# Interface substitutions in a minibinder for a Flavobacteriaceae cytochrome c

The target was cytochrome c from Flavobacteriaceae: MSCNSGKKKDQSNVNSEKITISDSPVQKKVSESFKRGEEVFSNFCVTCHLPSGKGIPGNFPPLAGSDWLTDKRTESLRAIKYGLSGPIVVNGENYNNVMAAQGLSDQEVADVMNYISNSWGNTSKKEVTVEDVKALSK

The starting minibinder was: MESEFEKIIKKEVKEILKEEPEYKGKKFPLIYRFKLKDGKRVSMEIVVDVSKKGEVKGLQYYFLDVDGKLHEVSEEEFIKLLKKYQ

A model of the two together, with the target as the first chain:
């Protein structure tokens, strides 16, 4: 029957005596793109969006928990590659700002998007590739 | 009363608006980044608010310290920090 439930976790496992030795915890695997993107963020984005991704209230929108970032992924990539000017709404707040293009390569755009999309509790299901960035039109 | 520093910033903004007239009516930053001797960074910014006519309506001054904490500072404090990290 295809509706078979009763799946057993394979974790029934023993436990126990190793707790205090505390090997490395289960580590989140980070891609090389994410690591490169962190450096790009530090060089070009952090002054306005802050290390916490929270932005500056009234001046620069958050990236952490941003509905715009989630709902407008292609527009977010375009904003990084080509800049963004004019009114947007992020998490219900209005912003009328200029985010100038920083002259990033297509690789750097992909990398920083992968960093942003997977930082501060943000998640994404699929990495951005250089090909995704190359396919953008203004 | 407009300070000498404010005059300098407004002159810089006027030059920016010649090349980027679409910035009128919007906010944008002037950013200053400094790398310290130990490889750590600080940055500073002036958030410029420009009227639709191209006039500076307001300036806000910020300092992002080595721990990543943001401080809104006065013009006087901003100038002092610029001299320190320049």
């Amino acid at each position: 029957m295809s509706c078979n439930s009763g799946k057993k976790k394979d974790q029934s496992n023993v436990n126990s005596e190793k707790i205090t030795i505390s090997d490395s915890p289960v580590q989140k695997k980070v891609s090389e793109s994410f690591k490169r993107g962190e450096e790009v963020f530090s060089n070009f984005c952090v002054t306005c969006h802050l290390p916490s991704g929270k932005g500056i209230p009234g001046n620069f929108p958050p990236l952490a928990g941003s509905d715009w970032l989630t709902d407008k992924r292609t527009e977010s990539l375009r904003a990084i590659k080509y800049g963004l000017s004019g009114p947007i709404v992020v998490n219900g707040e209005n912003y009328n700002n200029v985010m100038a293009a920083q002259g990033l390569s297509d690789q750097e755009v992909a990398d920083v998007m992968n960093y942003i999309s997977n930082s501060w509790g943000n998640t994404s299901k699929k990495e951005v590739t250089v090909e995704d960035v190359k396919a953008l039109s203004k | 009363m407009e300070s000498e520093f404010e005059k300098i910033i407004k002159k810089e903004v006027k030059e920016i608006l010649k090349e980027e007239p679409e910035y009128k009516g919007k906010k944008f930053p002037l950013i200053y980044r400094f790398k310290l001797k130990d490889g750590k960074r600080v940055s500073m910014e002036i958030v410029v608010d420009v009227s639709k006519k191209g006039e500076v309506k307001g300036l806000q001054y910020y300092f992002l310290d080595v721990d990543g904490k943001l401080h809104e500072v006065s013009e006087e404090e901003f100038i002092k920090l610029l001299k320190k990290y320049q």

All structures and effects on binding described here were computed, not measured.

## The first strand and the loop before it

F28M scored far below the starting design, which served as the initial baseline. F28, in the binder's first strand, had only grazed target V98, yet the methionine variant could not be placed confidently on the target. So light a contact does not explain the loss; the ring may have helped hold the strand in shape.

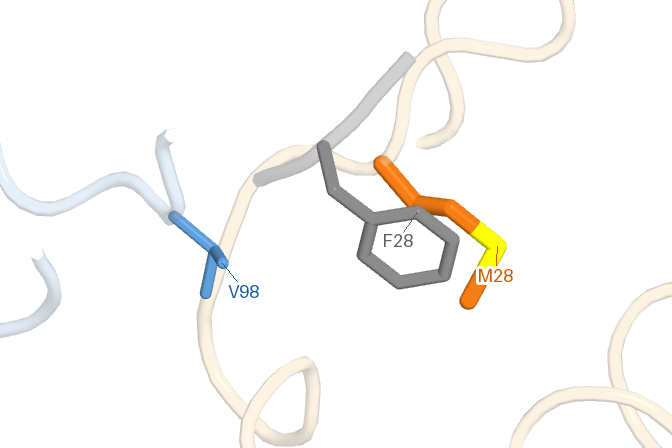
F28M near target V98, with the old side chain in gray, the new one in orange and the target in blue. Dashes in these pictures mark polar contacts in a single prediction; the text counts only contacts that most of the models share.

K27E/L70I also ranked far lower, and gave no reliable complex. K27, in the first strand, had hydrogen-bonded to target N59 and the backbone of G58, while its own backbone paired with target N96 and V98. L70, in the fourth strand, had rested on target L50 and I56. Glutamate cannot replace lysine as a hydrogen-bond donor, although either substitution could have been responsible.

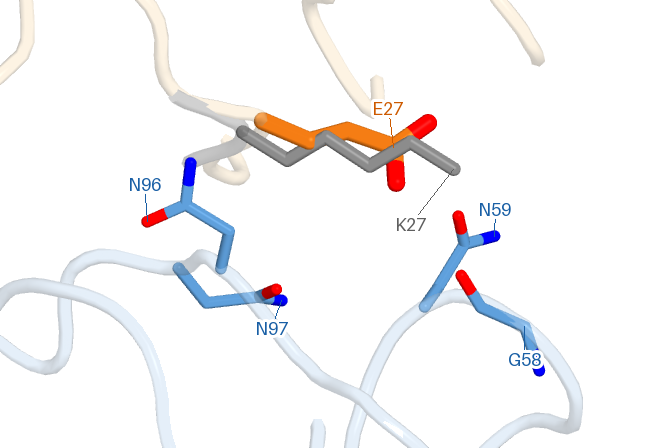
K27E laid onto the baseline pose, with target G58, N59, N96 and N97.

P29E/E45D was far inferior by the score, with no dependable binding mode. Binder P29 had packed against target C48 and F60, and E45, in the second strand, against target T47. A charge on that nonpolar patch and a shorter reach toward the threonine were both plausible costs.

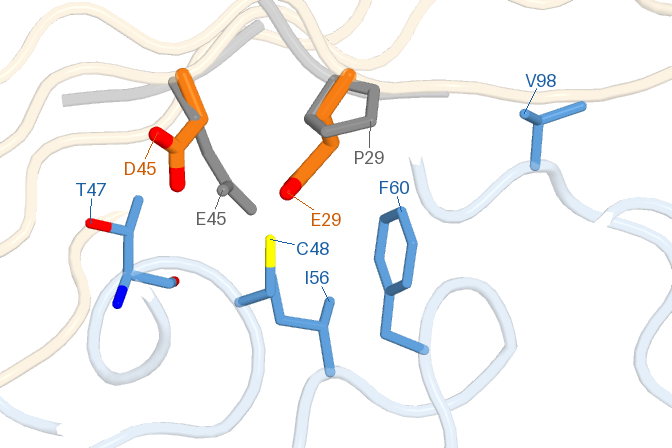
P29E/E45D with target T47, C48, I56, F60 and V98.

K27Y/E45N fell far below the baseline in score, and its placement was uncertain. Tyrosine substituted a rigid ring for the flexible amine that had reached target G58 and N59. Asparagine, like aspartate, shortened the side chain facing target T47. Their effects could not be separated.

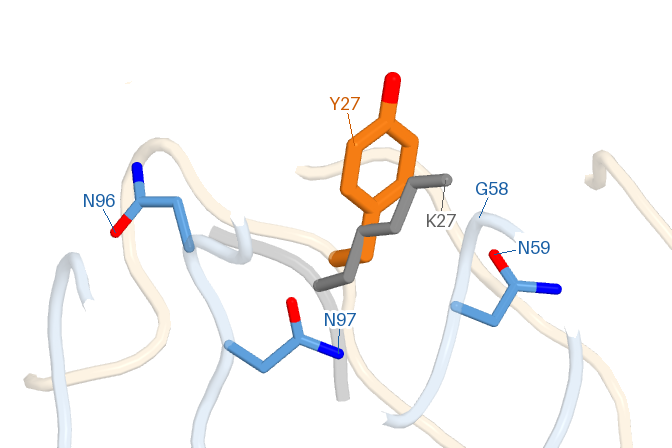
K27Y laid onto the baseline pose, with target G58, N59, N96 and N97.

K26M/F28Y scored above the starting design and became the baseline. In the first strand, K26 had hydrogen-bonded to target S85 and lain against G86, N96 and V98. Methionine gave up that bond but packed along all of these residues and N97 too, while Y28 settled onto target V98. Binder Y23 also gained contact with target S85, and P29 with target V98. Closer packing around this valine probably helped, though the credit belongs to the pair.

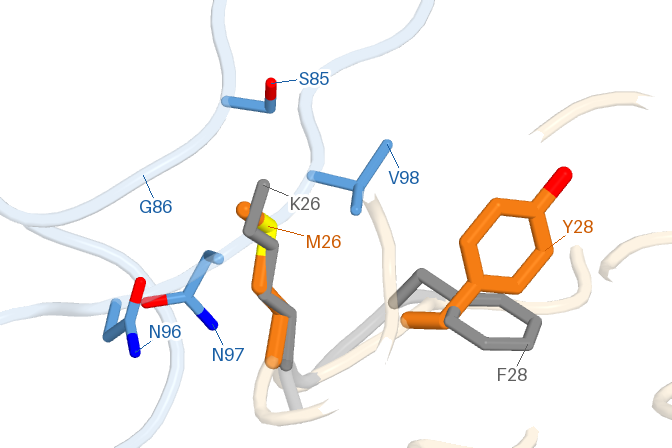
K26M/F28Y with target S85, G86, N96, N97 and V98.

Y23W ranked lower than this new baseline. In the loop before the first strand, tyrosine had touched target S85 and V98. Tryptophan kept V98 and reached A100, but left S85, and binder P29 lost its contact with target V98. The larger ring apparently disturbed a cluster that already fitted.

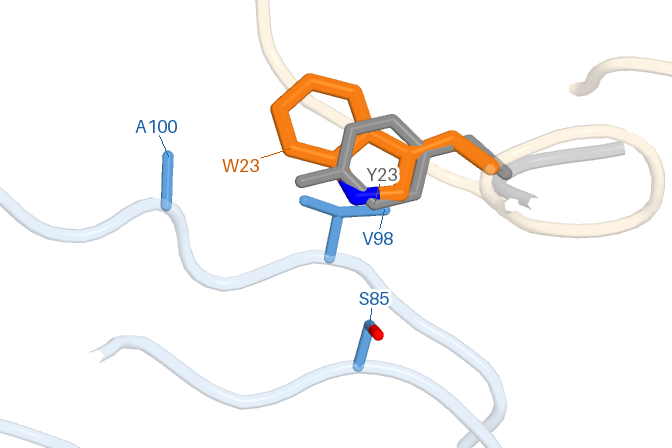
Y23W with target S85, V98 and A100.

## Across the binder's sheet

With V47W the design scored far below the baseline. This valine in the binder's second strand had packed against target N59 and F60. The tryptophan variant had no confident placement, suggesting too little room for a bulky ring there.

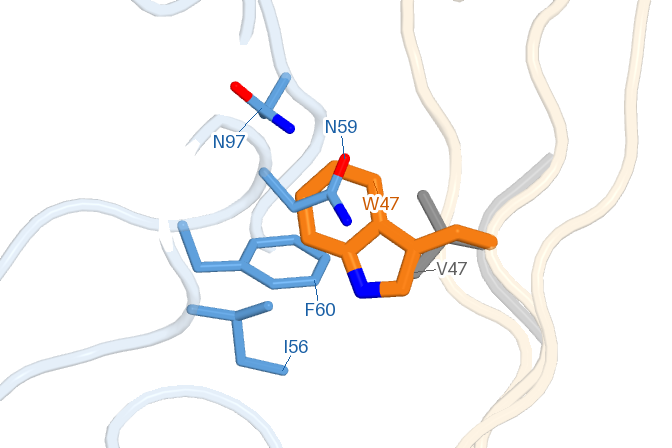
V47W laid onto the baseline pose, with target I56, N59, F60 and N97.

D65G was inferior by the score. Neither residue at this third-strand position made a steady contact with the target, so the interface offered no explanation. Glycine may have loosened the binder's own sheet.

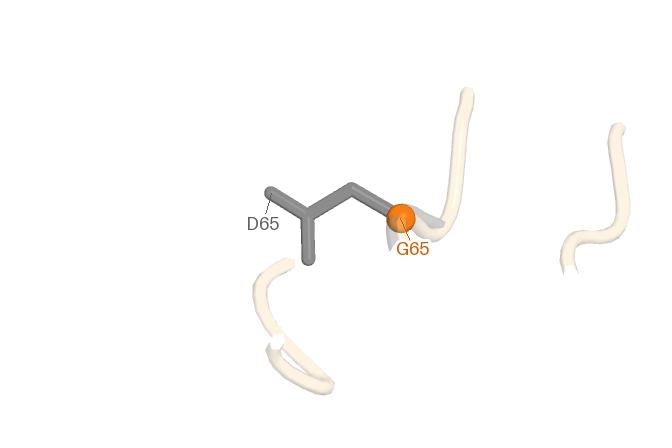
D65G, with no target residue close enough to be drawn.

M26R/Q60E ranked far lower and yielded no trustworthy pose. Arginine brought a bulky charged group to where M26 had lain along target S85, G86 and N96 to V98. In the third strand, glutamate replaced the neutral amide that had hydrogen-bonded to target N59. Either could have upset the fit.

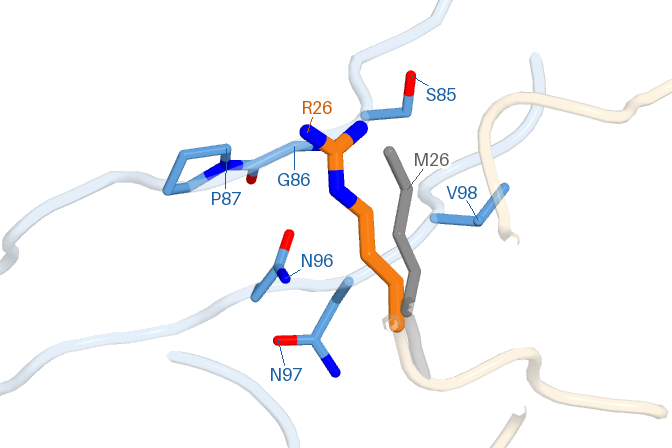
M26R laid onto the baseline pose, with target S85, G86, P87, N96, N97 and V98.

K27R/E45D scored far below the baseline. Arginine preserved the backbone pairing and the hydrogen bond to target N59, but lost both the packing on N59 and the bond to the G58 backbone. D45 merely skimmed target T47, C48 and F60, where glutamate had packed on T47, and binder M26 slipped off target N97. Keeping both charges was not enough, so side-chain length and shape probably mattered.

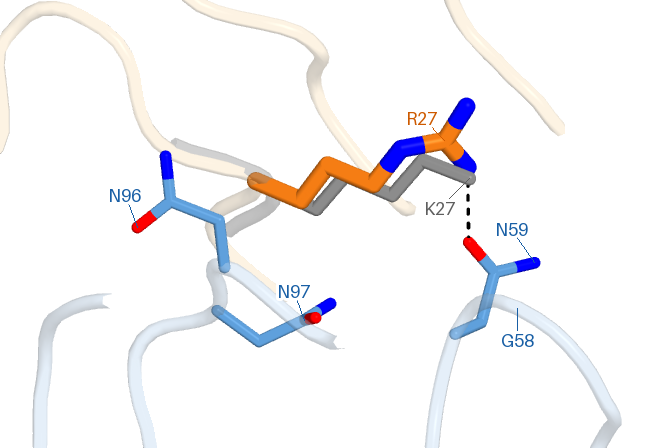
K27R with target G58, N59, N96 and N97.

## Facing the target's helical segment

I31R was far inferior by the score. The first-strand isoleucine had packed on target T47, and with arginine no convincing complex emerged. A long, charged side chain was probably hard to accommodate where a compact hydrophobic one had sat.

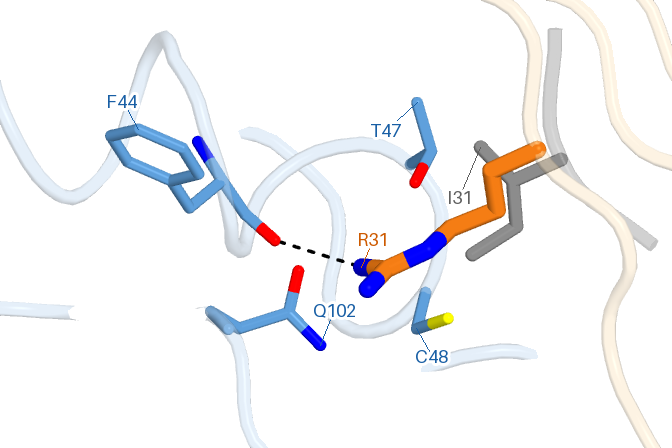
I31R with target F44, T47, C48 and Q102.

R41T ranked below the baseline. From the second strand, arginine had formed a salt bridge with target E39 and a hydrogen bond with target N43; the much shorter threonine made no lasting contact. Binder R33 traded its bond to the target F44 backbone for one to S42 and packed on N43, while binder L64 picked up target L50. These adjustments apparently did not make up for the arginine.

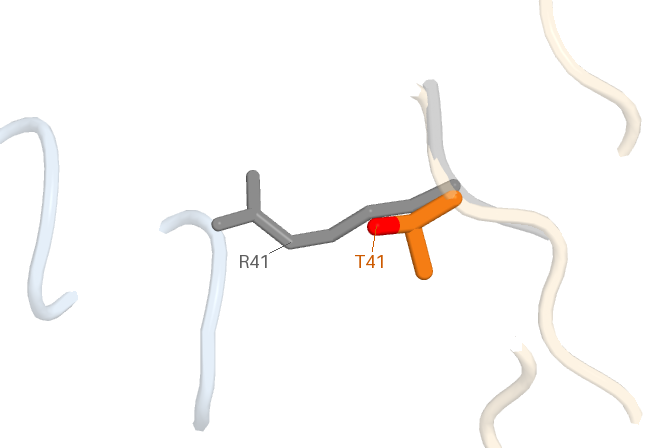
R41T with the baseline binder laid onto the new pose and no target residue close enough to be drawn.

E45M ranked higher and was carried forward, making K26M/F28Y/E45M the baseline. Glutamate had packed only on target T47, whereas methionine reached F60 as well. As a lone substitution, it showed that the predictions preferred methionine here, probably because a long, uncharged side chain could span the threonine and the aromatic ring.

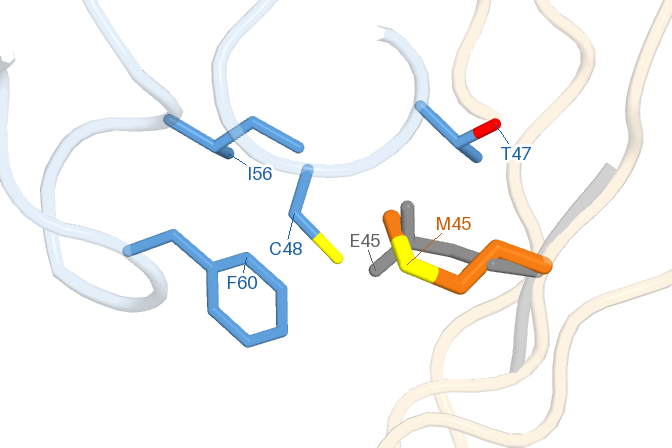
E45M with target T47, C48, I56 and F60.

The score for I31M/G68E was far below that of the new baseline. M31 still packed on target T47, and in the fourth strand E68 leaned on target P51, which glycine had scarcely reached. Binder P29, however, lost target C48. The added contact brought no net benefit; losing either isoleucine's branched shape or glycine's backbone freedom might have been the cause.

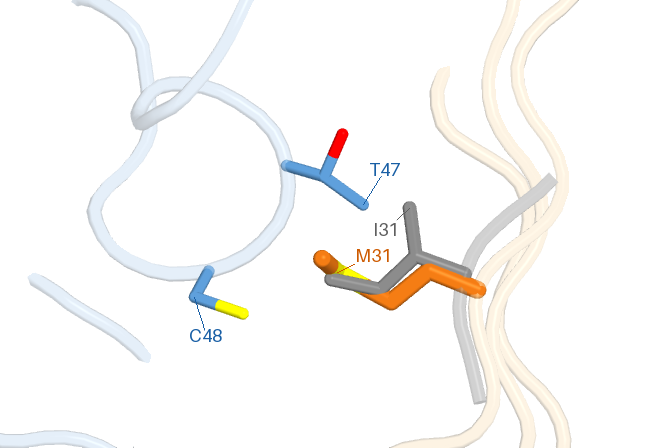
I31M with target T47 and C48.

## The sheet's center and edges

M26L/M45L scored below the baseline. L26 touched the same target residues as methionine had. L45 only brushed target T47, C48, I56 and F60, in place of firm packing on T47 and F60, and binder P29 again lost target C48. The contacts pointed toward the shorter, branched side chain at binder position 45, although no variant tested it alone.

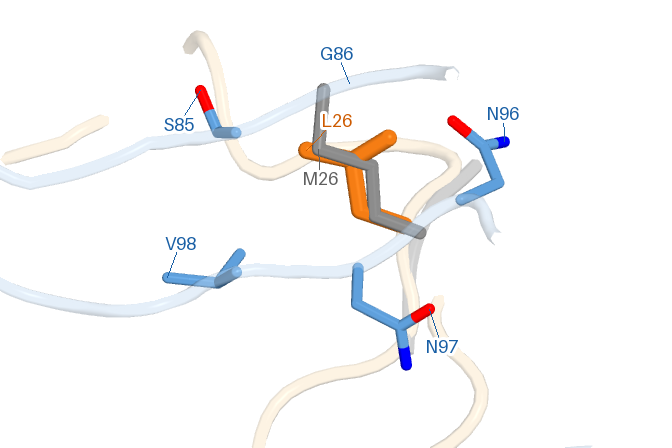
M26L with target S85, G86, N96, N97 and V98.

Y28F/L64I ranked far lower. F28 stayed on target V98, but I64, in the third strand, gave up leucine's packing on target V46 and only grazed T47 and L50. The binder shifted, losing the contacts of Y23 with target S85, M26 with target N97 and P29 with target V98. All had first appeared with K26M/F28Y, which hints at a role for the tyrosine hydroxyl, but the altered branching at binder position 64 could equally have moved the pose.

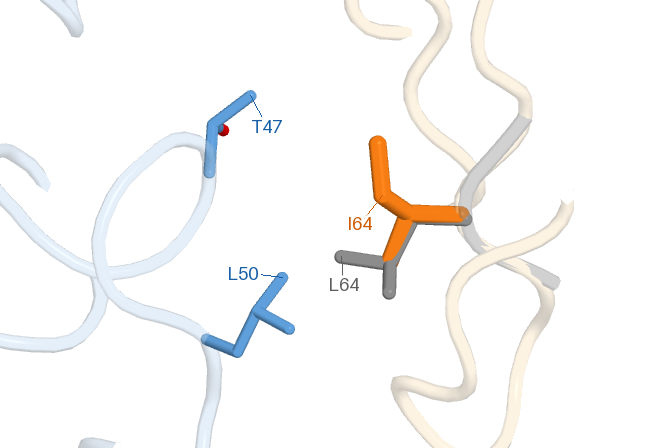
L64I with the baseline binder laid onto the new pose, near target T47 and L50.

G25L/K27E proved far inferior by the score, and no pose was predicted with confidence. The backbone of binder G25 had hydrogen-bonded to target N96, an arrangement that leucine might have strained or crowded. Glutamate again removed the amine that had bonded to target G58 and N59.

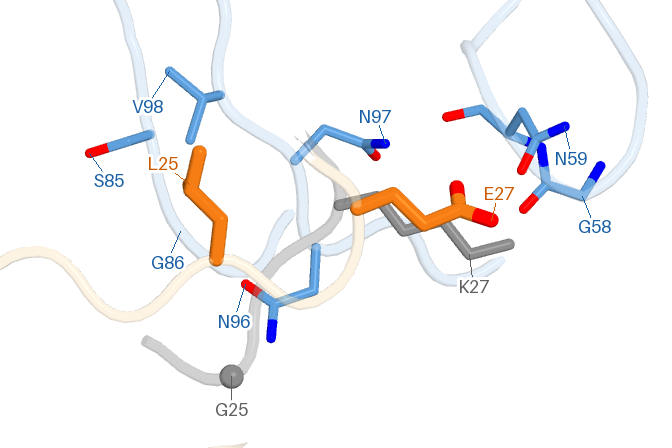
G25L/K27E laid onto the baseline pose, with target G58, N59, S85, G86, N96, N97 and V98.

## The interface as a whole

The best design carried K26M/F28Y/E45M. It ranked far higher than the starting design and had a confidently predicted interface.

Its sequence was: MESEFEKIIKKEVKEILKEEPEYKGMKYPLIYRFKLKDGKRVSMMIVVDVSKKGEVKGLQYYFLDVDGKLHEVSEEEFIKLLKKYQ

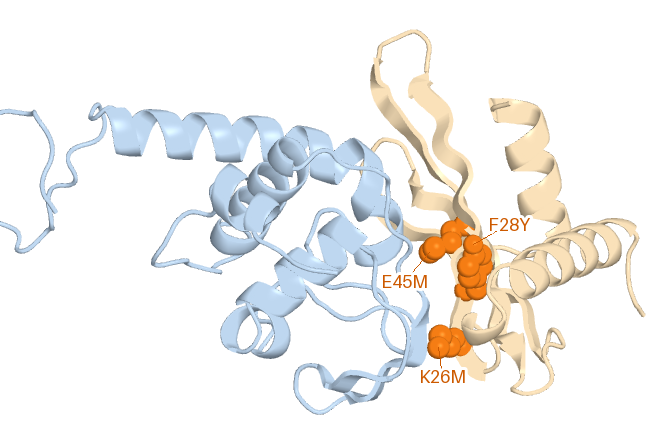
The final complex, with the target in pale blue, the binder in pale orange and side chains that differ from the start as orange spheres.

The predictions favored a binder whose first strand paired with target N96 to V98 through the backbone of G25 and K27. Around target V98 they favored close packing by binder Y23, M26, Y28 and P29, with a ring at position 28. Lysine appeared to suit binder position 27, reaching target G58 and N59: every replacement scored far lower, though each came with a second substitution.

Over target T47, C48 and F60, the preferred side chains were nonpolar and closely fitted: compact P29, I31 and V47, and a long, flexible M45. Binder L64, Y62 and L70 extended the packing across target V46, L50 and I56. Polar partners completed the modelled interface, with binder R41 at target E39 and N43, R33 at the target helix backbone, S43 at target T47, and Q60 and Y62 at target N59.

The predictions argued against tryptophan at binder positions 23 and 47, methionine at 28, arginine at 31, a short residue at 41 and glycine at 65. Paired substitutions also cautioned, less directly, against shortening position 45 or putting a charge at 29. Overall, they favored tighter nonpolar packing that left the backbone pairing and the polar contacts of binder K27 and R41 intact.